Side chains at the interface of a minibinder and a CopG family regulator

A tyrosine on a helix stands out in this site, among strands and loops rich in leucine and proline. It belongs to the target, a CopG family transcriptional regulator from Nitratidesulfovibrio.

Target sequence: MLYPALLSPEGEDAYTVVFPDFPDCEATADTLCEVYGLAEEVLAEHVRGLIGRGGTPPEPTTPDRVDGLGAPGVALLMVPVRLEPRRNVKVTLTISEDEKELLDRLAHEWDMSRSSLVVTALHDMCNRMGCD

Starting binder, 93 residues: SMSDEEFEKLFKENSAVILEFFDKVKDKKDRYFYFDLALHGLQLWALENGFSFAFVRRLVEELIEKAKDPKDKEILKNHLEYLGKKYAPLDNQ

A model of the two together, with the target as the first chain:
């Protein structure tokens, strides 16, 4: 499920993400890349907290109804909500030598660990395919 | 519901802002991953909300032409290939 978010610069060296559907849910970071990761995290925590208190998350506002679009430097993001508890587990995979070489090459090309690349690819696939 | 013209305006304006943001980002970890995330959600939303793949493809192809970074172009082309497998067949229904 994707919620709209508004990304805007805040001063010279910061970026803020706010969620129209969750007035108390916001993220601020010094770089564009950090604020995306933080926004996904704070959205997930906010929604988990709401559900934990017996609430129901609202239906996402559609892009045409989001106030504040069109202001200078404001961008729309569609941010996925992740409700599963965070913990790291070890997984053993059996893949071909060619697949391992591809994994290592992509990890190097994208400057990521193999674990980060796999997790990123799973989230990306879910977002692209509309996995709930 | 949004018309094609309303969505096209939103997509083009929003994509231009995102391109400008990422064109200024240099030598950052995961920069291309976050570029991908920033743009992919709205494309997927459109395809799940009654817009044809042919329409979305045209908009993304125009965005590919505007993108300056060759890797950004490659990311967007990969999006179209990926989305086309699921959504292109639905255009004829």

Every structure here is computed, and every change in binding is a prediction rather than a measurement. Mutations are always in the binder, and each trial is made from the running best and compared with it.

Trial 1. Changing Tyr82 to Leu is, as I read the prediction, a non-event for binding. The tyrosine, on helix 4, rests against the target's Arg128 and Met129, while leucine reaches only Arg128. The methionine contact therefore seems to add little. The start remains the running best.

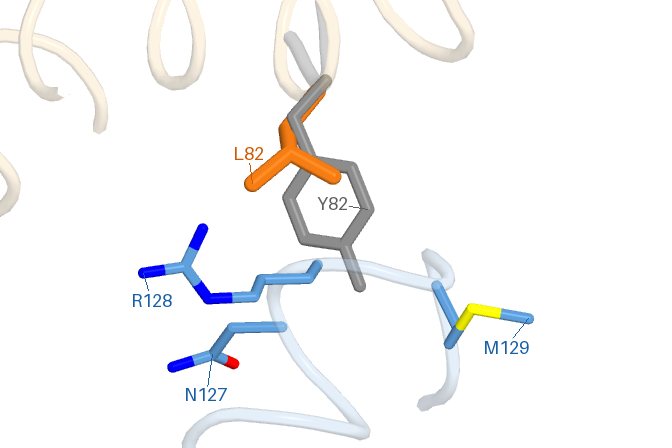
Tyr82 to Leu, with the old side chain in gray, the new one in orange, and the target's Asn127, Arg128 and Met129 in blue. In every panel, a dashed line is a polar contact in that particular model; the text goes by what most predictions agree on, which may be fewer bonds.

Trial 2. For Asn14 to Trp with His40 to Leu, the model estimates greatly diminished binding. Asn14, on helix 1, lies against the target's Ala75 and Leu76 and hydrogen bonds to the Leu76 backbone. His40, on helix 2, meets the target's Arg128. The variant cannot be placed reliably, so its contacts are unknown. Losing the hydrogen bond is one plausible cost, and the pair is dropped.

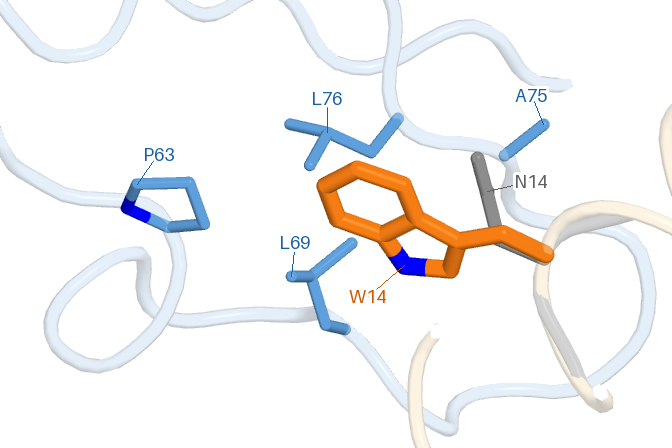
Asn14 to Trp, overlaid on the earlier pose beside the target's Pro63, Leu69, Ala75 and Leu76.

Trial 3. Try Asp30 to Asn, and modelled binding holds steady. This helix 2 residue gives up its contact with the target's Met112 and only grazes Cys33 and Trp110. Its negative charge appears dispensable at this stage. The running best is unchanged.

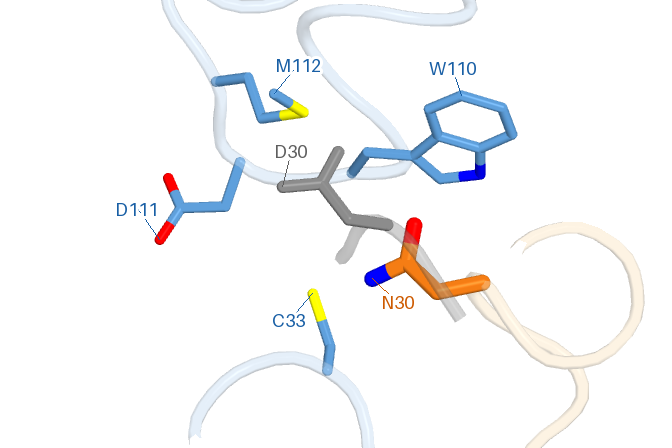
Asp30 to Asn near the target's Cys33, Trp110, Asp111 and Met112.

Trial 4. With Val17 to Trp and Lys86 to Trp, predicted affinity goes down. Val17, on helix 1, fits against the target's Gly73 and Ala75, whereas Lys86, on helix 4, just brushes its Met129. Such small target residues let a helix come close and may leave no room for tryptophan at 17. The variant has no dependable pose to confirm this, and neither mutation is kept.

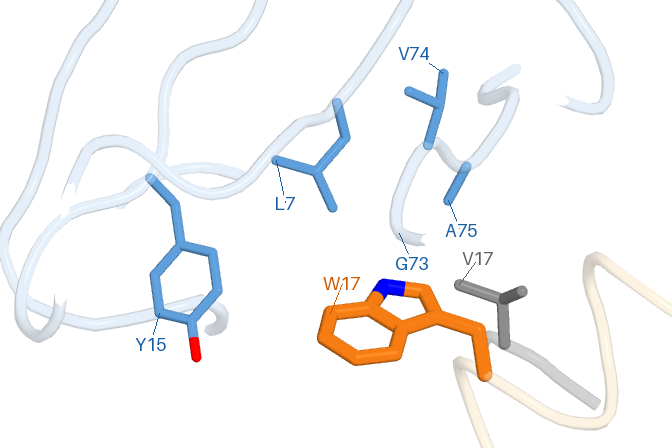
Val17 to Trp with the target's Leu7, Tyr15, Gly73, Val74 and Ala75.

Trial 5. Leu10 to Ile is, the way I see it, a gain for predicted binding. On helix 1, leucine touches the target's Leu69, while isoleucine lies against Pro63 and Asp64. The binder's Met2 also picks up Pro63. Since the two isomers are equal in size, the benefit probably comes from shape: isoleucine branches nearer the backbone. This becomes the running best.

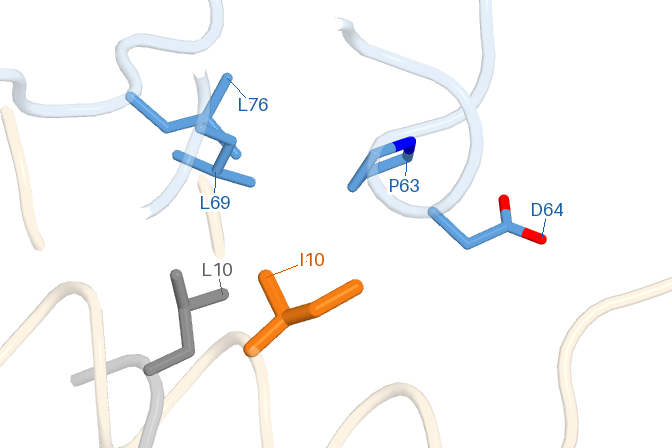
Leu10 to Ile among the target's Pro63, Asp64, Leu69 and Leu76.

Trial 6. For Asp36 to Ile with Leu37 to Ser, both on helix 2, the model estimates little change in binding. Asp36 forms a salt bridge with the target's Arg128 but also sits near its like-charged Asp124, and isoleucine makes no lasting contact. Serine gives up leucine's contact with the target's Tyr36 and skims Leu77, and the pose shifts. Lost attraction and relieved repulsion may roughly cancel. The pair is set aside.

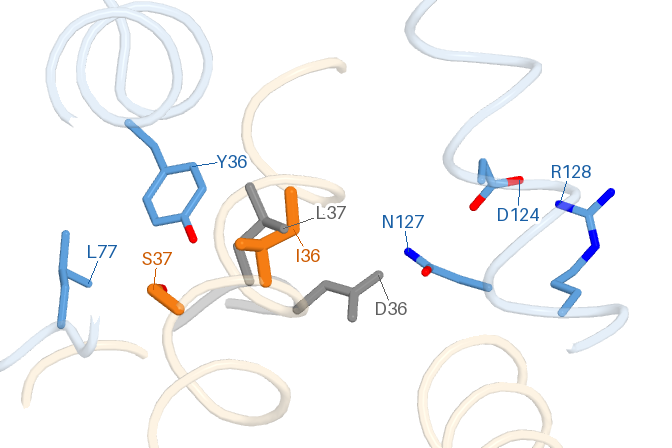
Asp36 to Ile and Leu37 to Ser with the target's Tyr36, Leu77, Asp124 and Arg128.

Trial 7. Try Asp30 to Phe with Lys86 to Ser, and computed binding holds steady. In the running best, Asp30 now sits against the target's Thr31 and Leu32 and hydrogen bonds to the backbone of Leu32 and Cys33. Phenylalanine instead meets the target's Trp110 and Met112, perhaps an even exchange of polar bonds for nonpolar contact. Position 86 is peripheral with either residue. Neither mutation is kept.

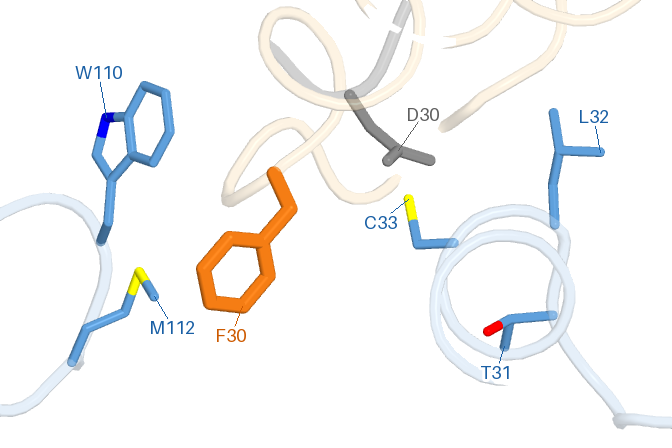
Asp30 to Phe with the target's Thr31, Leu32, Cys33, Trp110 and Met112.

Trial 8. With Lys26 to Asn, predicted affinity stays about the same. Neither side chain at this loop position keeps hold of the target, which probably explains the indifference. The running best stands.

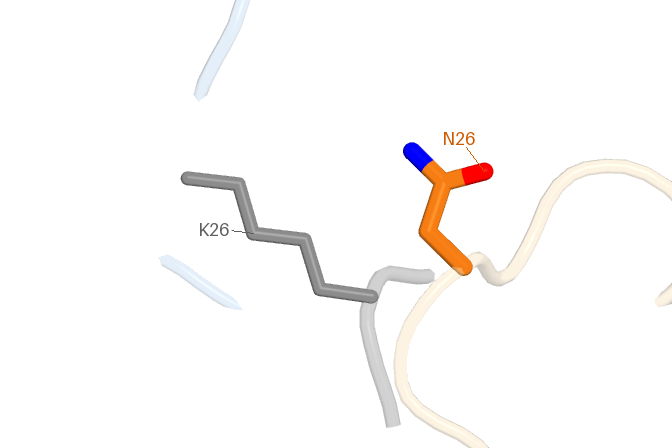
Lys26 to Asn, with no target residue close enough to draw.

Trial 9. Phe21 to Ile with Tyr34 to Met amounts to a large gain for predicted binding. On helix 1, residue 21 keeps the target's Pro9 and lets go of Gly73. On helix 2, Tyr34 touches the target's Leu7, Leu32 and Leu77, while methionine contacts Leu32, Cys33 and Tyr36, the helical tyrosine of the site. A flexible nonpolar chain may follow that helix better than a rigid ring, although the two mutations cannot be judged separately. Both are carried forward.

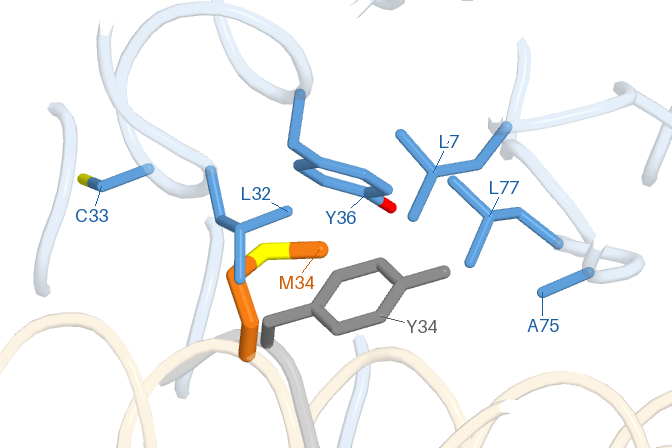
Tyr34 to Met among the target's Leu7, Leu32, Cys33, Tyr36 and Leu77.

Trial 10. For Glu6 to Thr with Leu37 to Lys, the model estimates a boost in binding. Glu6, on helix 1, puts a negative charge near the target's Asp64, which neutral threonine only brushes. Lys37 rests on the target's Tyr36 as leucine does. Less repulsion may help, and lysine's long, positively tipped chain can suit an aromatic ring, but neither effect is isolated. Both join the running best.

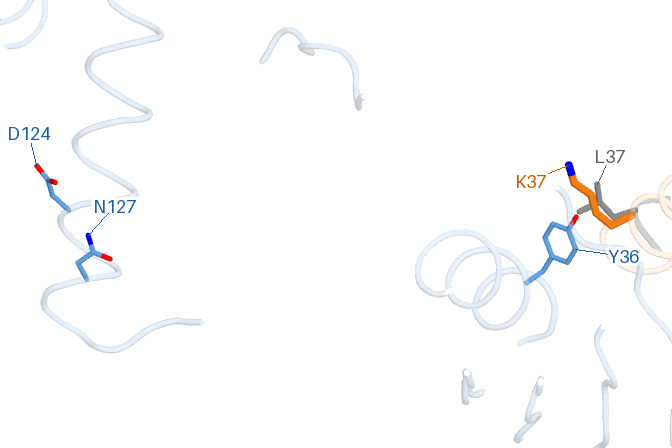
Leu37 to Lys beside the target's Tyr36, Asp124 and Asn127.

Trial 11. Try Asn14 to Phe with Phe22 to Arg, and modelled binding drops. Phe14 still touches the target's Leu76 but cannot hydrogen bond to its backbone. Further along helix 1, Phe22 covers the target's Leu7 and Leu32, whereas arginine finds no stable partner. Either loss could matter, and the pair is dropped.

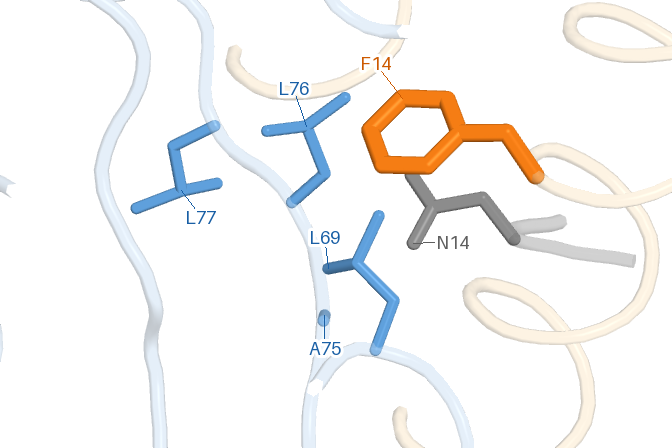
Asn14 to Phe with the target's Leu69, Ala75, Leu76 and Leu77.

Trial 12. With Val25 to Met and Met34 to Val, predicted affinity goes down. Loop residue 25 touches the target's Leu32 either way. Met34 now spans the target's Leu32, Tyr36 and Leu77, but valine reaches only Cys33 and Tyr36. The pose shifts, and the binder's Asp30 loses its hydrogen bond to Leu32 while forming others. Valine may be too short to bridge helix and strand, though Met25 could also contribute. Neither is kept.

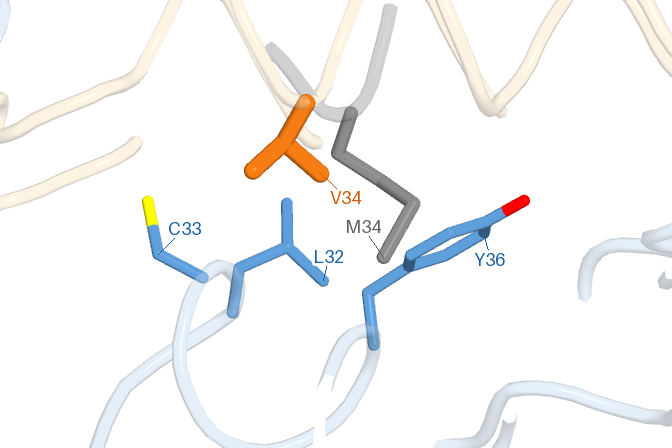
Met34 to Val beside the target's Leu32, Cys33 and Tyr36.

Trial 13. Ile18 to Phe with Phe22 to Trp, both on helix 1, is a non-event for predicted binding. Residue 18 goes from grazing the target's Ala75 to resting on it. Trp22 keeps the target's Leu7 and Leu32, adds Tyr15 and Gly73, and hydrogen bonds to the Gly73 backbone. The binder's Val17 loses Ala75, but the contacts do not clearly explain why the additions bring nothing. The running best stands.

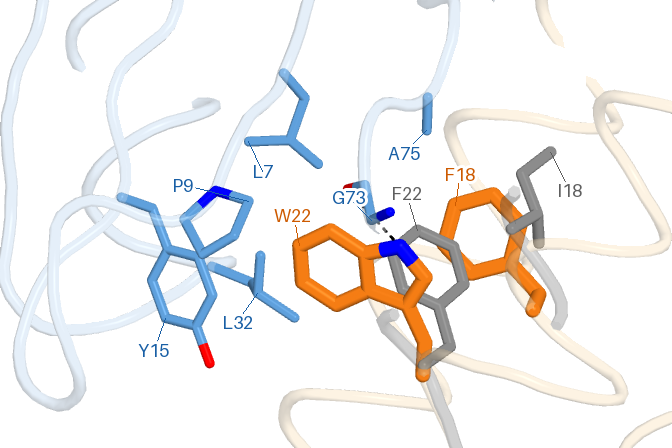
Ile18 to Phe and Phe22 to Trp with the target's Leu7, Tyr15, Leu32, Gly73 and Ala75.

Trial 14. For Ile10 to Tyr with Asn14 to Lys, the model estimates diminished binding. Tyrosine retains the target's Pro63 and Asp64, adds Leu76 and hydrogen bonds to the Pro63 backbone. Lysine only skims the target's Leu69 and Leu76, and asparagine's backbone bond disappears. That loss may outweigh the additions, in keeping with trials 2 and 11. The pair is set aside.

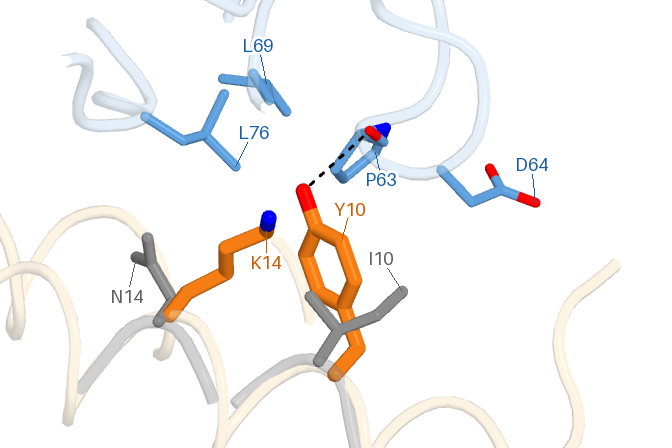
Ile10 to Tyr and Asn14 to Lys with the target's Pro63, Asp64, Leu69 and Leu76.

Trial 15. Try Val17 to Phe with Asp30 to Ile, and computed binding drops sharply. Residue 17 leaves the target's Ala75 for Gly70 and Ala71. Ile30 cannot make aspartate's bonds to the backbone of the target's Leu32 and Cys33, and hardly reaches them. Trial 7 tolerates losing those bonds, so bulk at 17 is a suspect, but isoleucine also lacks the replacement contacts that Phe30 makes. Neither mutation is kept.

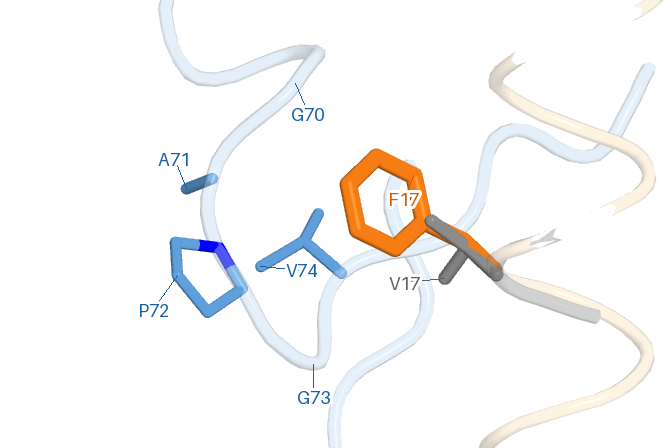
Val17 to Phe beside the target's Gly70, Ala71, Pro72, Gly73 and Val74.

Trial 16. With Phe22 to Val and Gly41 to Met, predicted affinity goes up. Gly41, on helix 2, scarcely meets the target's Leu2 and Met78, while methionine settles against Met78 and Pro80, plausibly filling an empty nonpolar space. Val22 largely withdraws from the target's Leu7 and Leu32, but the binder's Ile21 takes up both, which may cover the loss. Both mutations are carried forward.

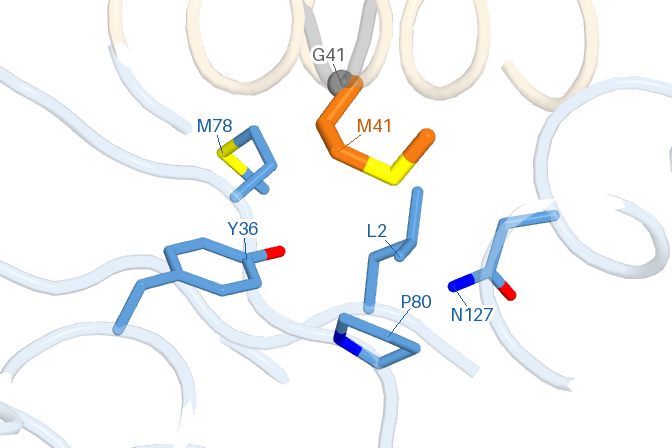
Gly41 to Met with the target's Leu2, Tyr36, Met78 and Pro80.

The overall best is the design from trial 16. It carries Glu6 to Thr, Leu10 to Ile, Phe21 to Ile, Phe22 to Val, Tyr34 to Met, Leu37 to Lys and Gly41 to Met. Its interface is modelled with confidence, and its predicted binding is far better than that of the start.

Final sequence: SMSDETFEKIFKENSAVILEIVDKVKDKKDRYFMFDKALHMLQLWALENGFSFAFVRRLVEELIEKAKDPKDKEILKNHLEYLGKKYAPLDNQ

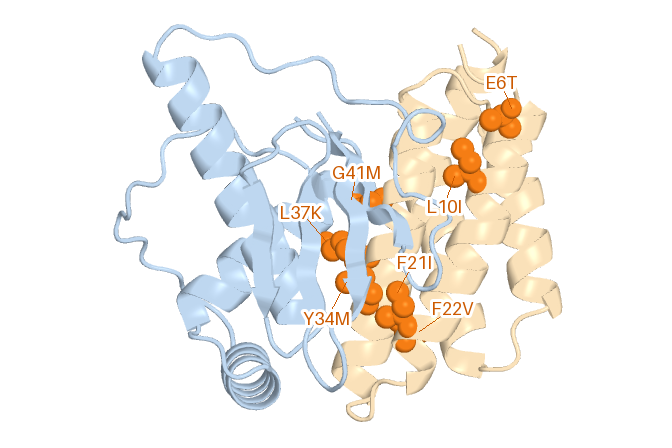
The whole final complex, with the target in pale blue, the binder in pale orange and side chains that differ from the start as orange spheres.

Against this target, the predictions favor a mostly nonpolar face built from binder helices 1 and 2. On helix 1, they favor isoleucine at 10 against the target's Pro63 and Asp64, the only gain shown by a single mutation. They also favor asparagine at 14 to bond with the target's Leu76 backbone, a compact valine at 17 over its Gly73 and Ala75, and aliphatic residues at 21 and 22 that keep its Leu7, Pro9 and Leu32 covered.

On helix 2, the favored designs use long, flexible side chains: methionine at 34 between the target's Leu32, Tyr36 and Leu77, lysine at 37 on its Tyr36, and methionine at 41 on its Met78 and Pro80. The binder's Leu42, Leu44 and Trp45 extend this face but are untested.

With the caution that the evidence comes from paired mutations, the predictions argue against replacing Asn14, putting a large ring at 17, shortening 34 to valine, or leaving an acid at 6 beside the target's Asp64. They appear to reward a side chain's fit more than its size or the extra contacts it makes.